The target was an RNase III domain-containing protein from Aspergillus.

Target sequence: MAMSHMSLDERAESVEDIIYYDFTNRAILYEALGSAGALAMPGLAYRSDGNKDLAQIGDAVLRLILVMDGYEAKAGRGYINQVVSSVGSNPHLAQTGSKAGLENLILINPSQASVSPGVMAQTVEAILGAVYLDSGMDVQAVRAVMAILNLGWPV

Starting minibinder sequence: RRYREARRELQAEALRARREAYREYKRERRRVSDPEELRRLPAQLRRAMLRAFREYRRVHIRILRAARAEDRRRARR

Backbone model:
Amino acid sequence: MAMSHMSLDERAESVEDIIYYDFTNRAILYEALGSAGALAMPGLAYRSDGNKDLAQIGDAVLRLILVMDGYEAKAGRGYINQVVSSVGSNPHLAQTGSKAGLENLILINPSQASVSPGVMAQTVEAILGAVYLDSGMDVQAVRAVMAILNLGWPV
Amino acid sequence: RRYREARRELQAEALRARREAYREYKRERRRVSDPEELRRLPAQLRRAMLRAFREYRRVHIRILRAARAEDRRRARR
């Protein structure tokens, strides 16, 4: 149970400092931070599915960027598919989110004691989706955030 | 094998450039009180990030080309 009552703005500022991206419309980031069942707050409406729509967008953009970067690296299609599966896997997404320090920034269902790996993975994807939309669908902005979060094409 | 190390160095440099651009943006955001100048800062940061990415990509392509040329020479031996 978190001891602090961080505001949405404090949470958003922390996320921005983690990913090196400042949102023009913070409402999108608030949505990304609200997992399924999280209670409504000023600036964040209740969503029974939480951030799933943003996560779908983030998943698609993540895959696109990895495939594009693999294509530019002249990697074989089989290896590209393997990279997409591993980097975009729930365990890897959850690990990167936890290492980045996102756990205390995510709004969760009050009945849960902590952020589950599934919630963490989905939130990482939702943040990528939020960056994509807020940046005006700028693939380069998402690629930069992926690099910061260690979700980029492997070197 | 030696190109793997060069790629790691390039990635590290690109990340440092991004971090510095973001830190400069935050410093200026705290210092600037003029609303019009403050409004221009996000676009300045985005341009700095794009410059860092373009430099990374330019160098990365050169590394890949050198690795392919080396592979072709080794295949002839």

All complexes were modeled, and the binding outcomes drawn from them were predictions rather than measurements.

## Candidate 1: position 68

The first candidate had isoleucine in place of Arg68, a residue of the binder's second helix that sat near the target's like-charged Lys74. It was a better predicted binder than the starting design and became the reference, the basis for further substitutions and comparisons. The binder shifted, and Ile68 rested against target Ala75 and Tyr79. Trading charge repulsion for nonpolar contact probably helped.

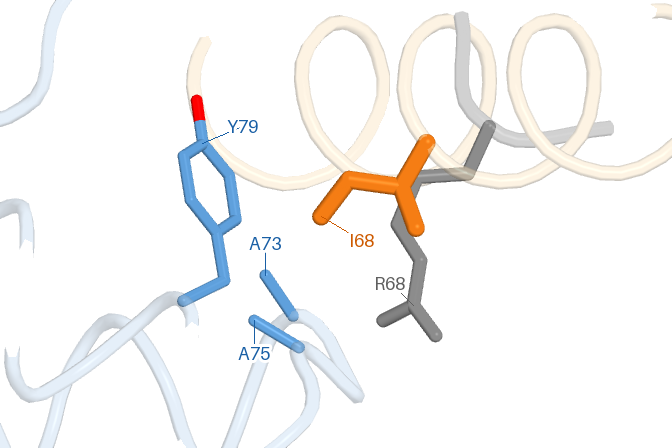
Isoleucine (orange) in place of Arg68 (gray) near target Ala73, Ala75 and Tyr79 (blue), with the old binder overlaid on the new pose. Dashes in these pictures mark polar contacts in a single prediction; the description keeps to bonds found in a majority of the models.

## Candidate 2: position 25

Phenylalanine went in place of Tyr25, which lay against target Asp22 from helix 1 and hydrogen-bonded to it. Computed binding went down sharply, and the reference was kept. No reliable placement of the binder emerged. Phenylalanine lacks tyrosine's hydroxyl, so this version of the interface may have depended on that hydrogen bond.

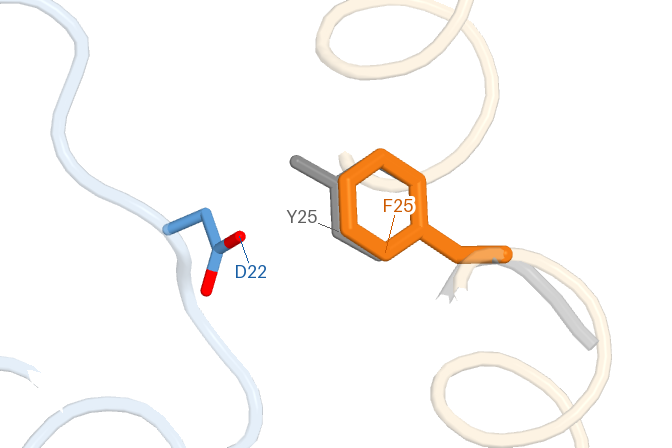
Phenylalanine in place of Tyr25 near target Asp22, overlaid on the earlier design's pose.

## Candidate 3: position 15

This candidate carried phenylalanine in place of Leu15, a helix 1 residue that only grazed target Tyr20 and Ile148. It was a much poorer predicted binder and was dropped. Its binding position was uncertain, leaving no contacts to explain the loss, though the larger ring may not have fitted.

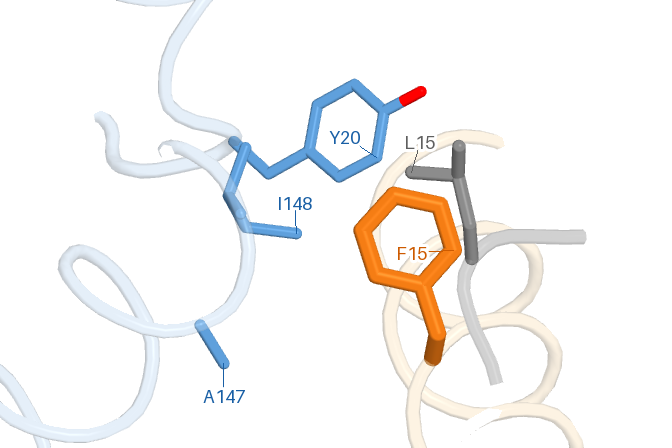
Phenylalanine in place of Leu15, with target Tyr20, Ala147 and Ile148.

## Candidate 4: position 29

Asparagine was tried in place of Arg29, which formed a salt bridge from helix 1 to target Asp22. The result was a large predicted loss, so arginine stayed. The complex could not be modeled with confidence. Short, neutral asparagine presumably could not replace the attraction between opposite charges.

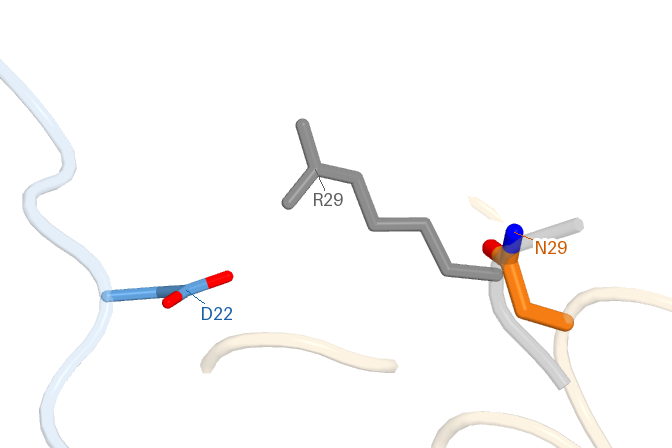
Asparagine in place of Arg29 near target Asp22, overlaid on the earlier design's pose.

## Candidate 5: position 11

In helix 1, glutamate stood in place of Gln11, which hydrogen-bonded to the backbone of target Ala147. The candidate was expected to be a weaker binder and was set aside. It had no dependable pose. One plausible cause was that glutamate, unlike glutamine, has no side-chain amide to donate a hydrogen bond to a backbone carbonyl.

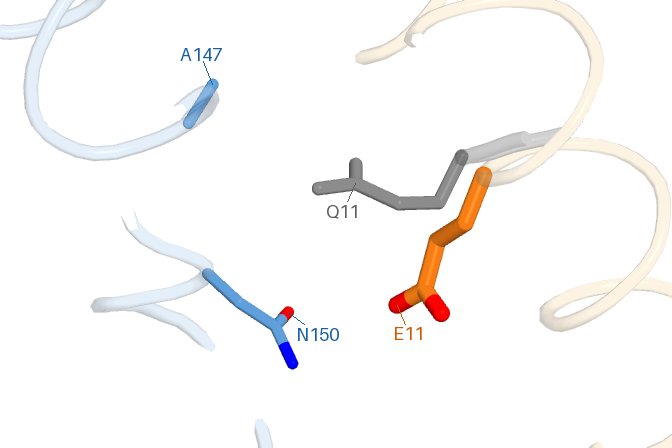
Glutamate in place of Gln11, with target Ala147 and Asn150.

## Candidate 6: position 42

Arginine went in place of Pro42, a helix 2 residue without consistent target contact. Computed binding went up, and this candidate became the reference. Arg42 formed a salt bridge with target Asp22 and lay against Phe23 and Thr24 in the same loop. Binder Arg46 also gained a hydrogen bond to target Thr24 and a salt bridge to target Asp134. The added charge pairs likely helped, and removing proline may have steadied the helix.

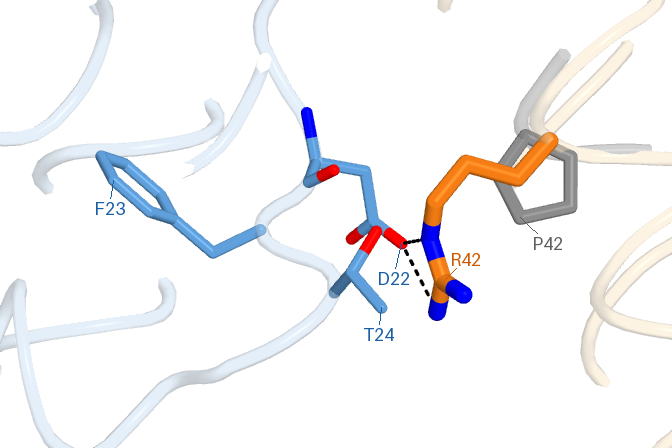
Arginine in place of Pro42, with target Asp22, Phe23 and Thr24.

## Candidate 7: position 18

The substitution was alanine in place of Arg18, which reached from helix 1 to hydrogen-bond with the backbone of target Ala144. A large predicted gain made this the new reference. Ala18 and binder Met49 now both contacted target Tyr20. Binder Tyr3 met target Val155 and binder Gln11 bonded to target Asn150, although the binder's Leu15 and Arg46 lost some contacts. Removing a bulky side chain may have let the helices settle more snugly around the target's tyrosine.

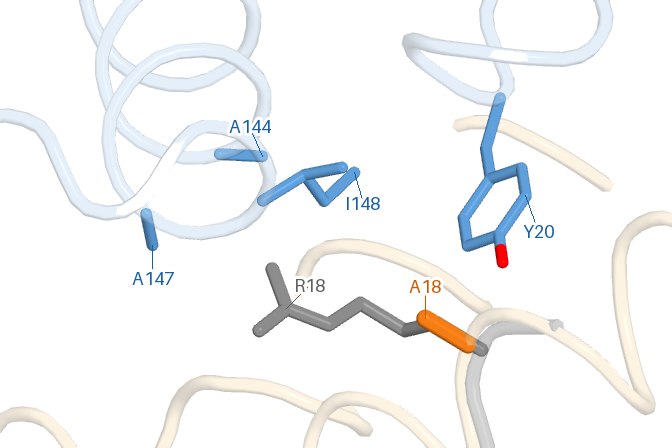
Alanine in place of Arg18, with target Tyr20, Ala144, Ala147 and Ile148.

## Candidate 8: position 11

Tyrosine was put in place of Gln11, by then hydrogen-bonded to the target's Asn150 and Ala147 backbone. Computed binding was essentially unchanged, and the reference stood. Tyr11 bonded to the target backbone at Ala147, Ile148 and Asn150 and leaned on the last of these. Its ability to donate a hydrogen bond may explain why it was tolerated where glutamate had not been.

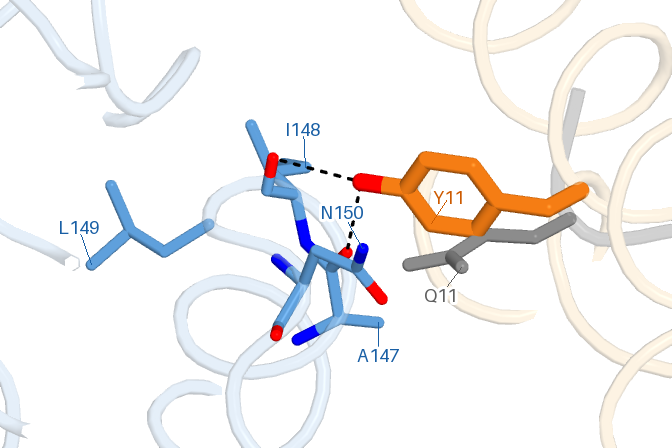
Tyrosine in place of Gln11, with target Ala147, Ile148, Leu149 and Asn150.

## Candidate 9: position 67

Helix 2 received asparagine in place of Ala67, which made no lasting contact with the target. There was no clear predicted gain or loss, and alanine was retained. Asn67 did not engage the target either, probably explaining the small effect.

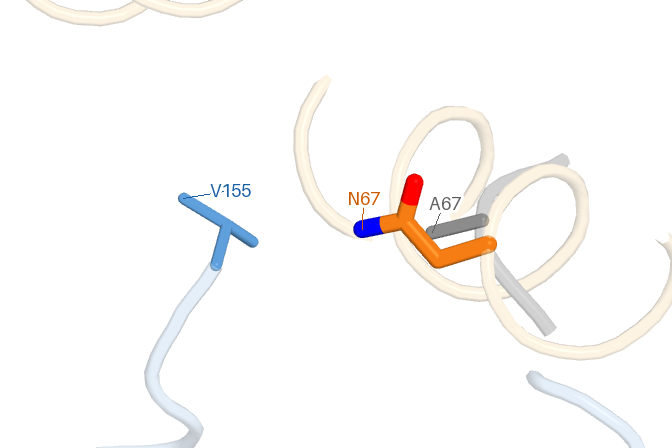
Asparagine in place of Ala67, with target Val155.

## Candidate 10: position 57

Histidine went in place of Arg57 on helix 2. The arginine formed salt bridges with target Asp69 and Glu72 but also pressed against the target's like-charged Arg143. Computed binding held about level, so the reference remained. His57 hydrogen-bonded to Glu72 and still touched Arg143. Reduced repulsion may have offset the lost salt bridges.

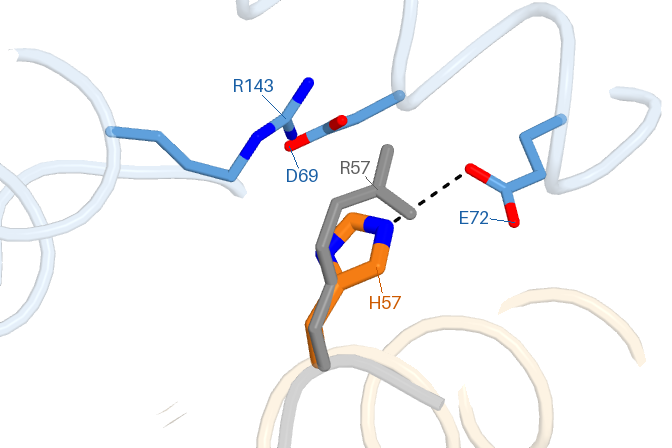
Histidine in place of Arg57, with target Asp69, Glu72 and Arg143.

## Candidate 11: position 45

This candidate had phenylalanine in place of Leu45, a helix 2 residue that brushed target Tyr20. It was a comparable predicted binder and was not adopted. Phe45 only skimmed target Tyr20 and Asp22, suggesting that the ring added little useful contact.

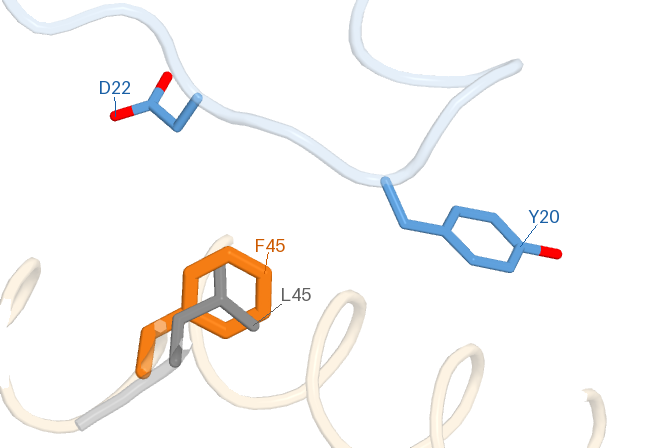
Phenylalanine in place of Leu45, with target Tyr20 and Asp22.

## Candidate 12: position 64

Glutamine was tried in place of Leu64, which nestled against target Ala73, Trp153 and Val155 from helix 2. Computed binding went down, and leucine stayed. Of those three partners, Gln64 kept only Trp153. A polar amide was probably a poor match for this hydrophobic patch.

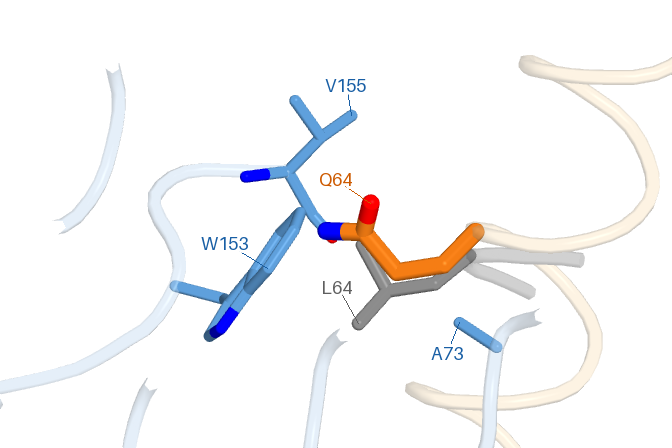
Glutamine in place of Leu64, with target Ala73, Trp153 and Val155.

## Candidate 13: position 53

Lysine stood in place of Phe53, whose ring projected from helix 2 onto target Ala147 and Ile148. Expected to be a much weaker binder, the candidate was discarded. Lys53 sat near the target's positive Arg143, the pose moved, and helix 1 lost contacts with target Asn150 and Val155. Lost hydrophobic contact and new repulsion likely both contributed.

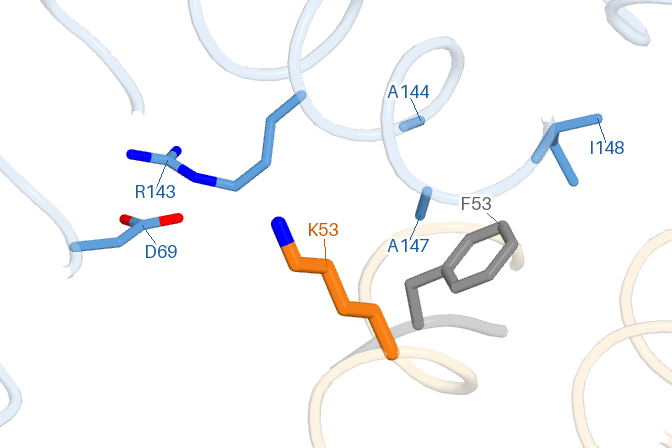
Lysine in place of Phe53, with target Asp69, Arg143, Ala144, Ala147 and Ile148.

## Candidate 14: position 29

Helix 1 received lysine in place of Arg29, a salt-bridge partner of target Asp22. Computed binding hardly moved, and the reference was kept. Lys29 preserved the bridge. Together with the asparagine result, this suggested that a long, positive side chain was what mattered.

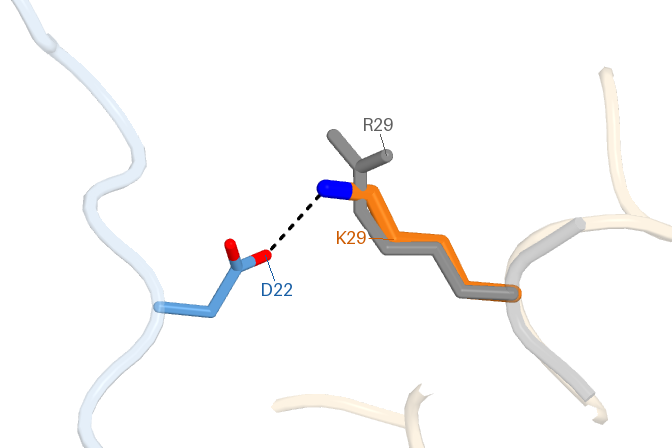
Lysine in place of Arg29, with target Asp22.

## Candidate 15: position 25

Phenylalanine in place of Tyr25 was tried again, now in a binder carrying Arg42 and Ala18. The tyrosine still touched and hydrogen-bonded to target Asp22. This time the candidate was expected to bind about as well as the reference, which was retained. Phe25 stayed against Asp22 without the hydrogen bond. The intervening substitutions may have made that bond dispensable, perhaps through Arg42's salt bridge, though their effects on this position were not separated.

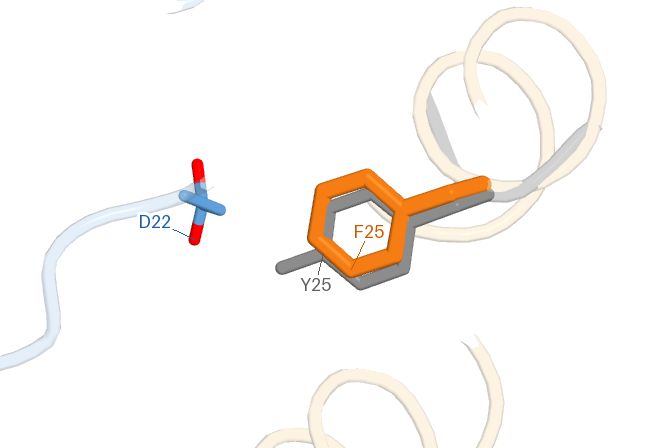
Phenylalanine in place of Tyr25, with target Asp22.

## Candidate 16: position 60

Valine went in place of His60, a helix 2 residue lying against target Trp153. The candidate was neither a clearly better nor a poorer predicted binder and was not carried forward. Val60 touched target Val155 instead, so one contact may have made up for the other.

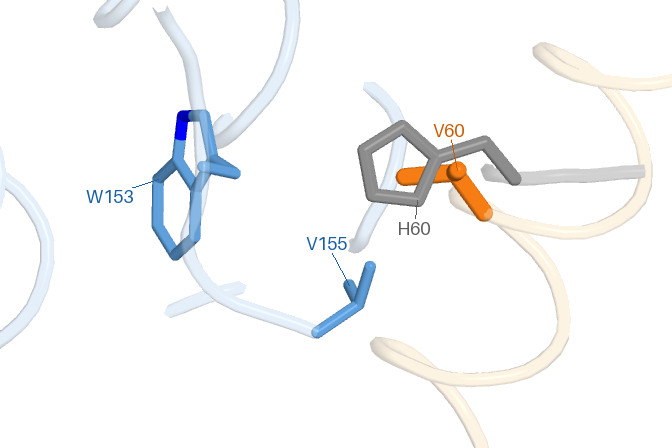
Valine in place of His60, with target Trp153 and Val155.

## The resulting design

Candidate 7 was the best overall and a far better predicted binder than the start, with a confidently modeled interface. It carried isoleucine in place of Arg68, arginine in place of Pro42 and alanine in place of Arg18.

Final sequence: RRYREARRELQAEALRAAREAYREYKRERRRVSDPEELRRLRAQLRRAMLRAFREYRRVHIRILRAAIAEDRRRARR

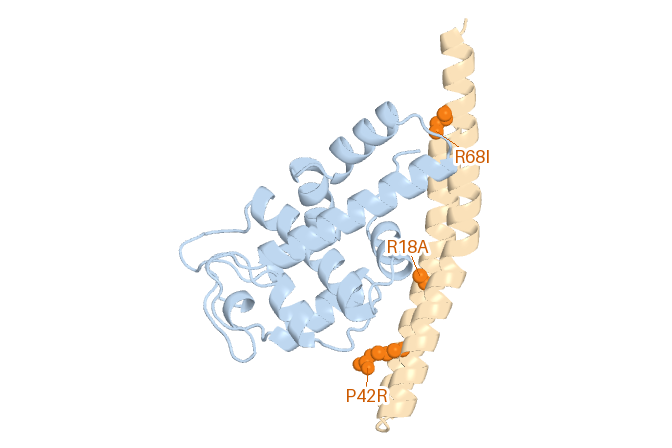
The whole final complex, with the target pale blue, the binder pale orange and the substituted side chains as orange spheres.

## What the predictions favored

The predictions favored hydrophobic side chains along binder helix 2: Phe53 against target Ala147 and Ile148, Leu64 against target Ala73, Trp153 and Val155, and Ile68 against target Ala73, Ala75 and Tyr79. Around target Asp22, they favored long, positive side chains, with arginine or lysine at binder position 29 and arginine at 42. Tyrosine was the safer choice at binder position 25, since its hydroxyl was dispensable only in the later design.

Elsewhere on the binder, the models preferred a small residue at 18 beside target Tyr20, leucine over phenylalanine at 15, and a hydrogen-bond donor at 11 facing the target backbone. Binder positions 45, 57, 60 and 67 each tolerated the one substitution tried.

The predicted liabilities on the binder were positive charge at 53 or 68, near target Arg143 and Lys74 respectively, a polar residue at 64, negative charge at 11, a short neutral residue at 29, and extra bulk at 15 or 18.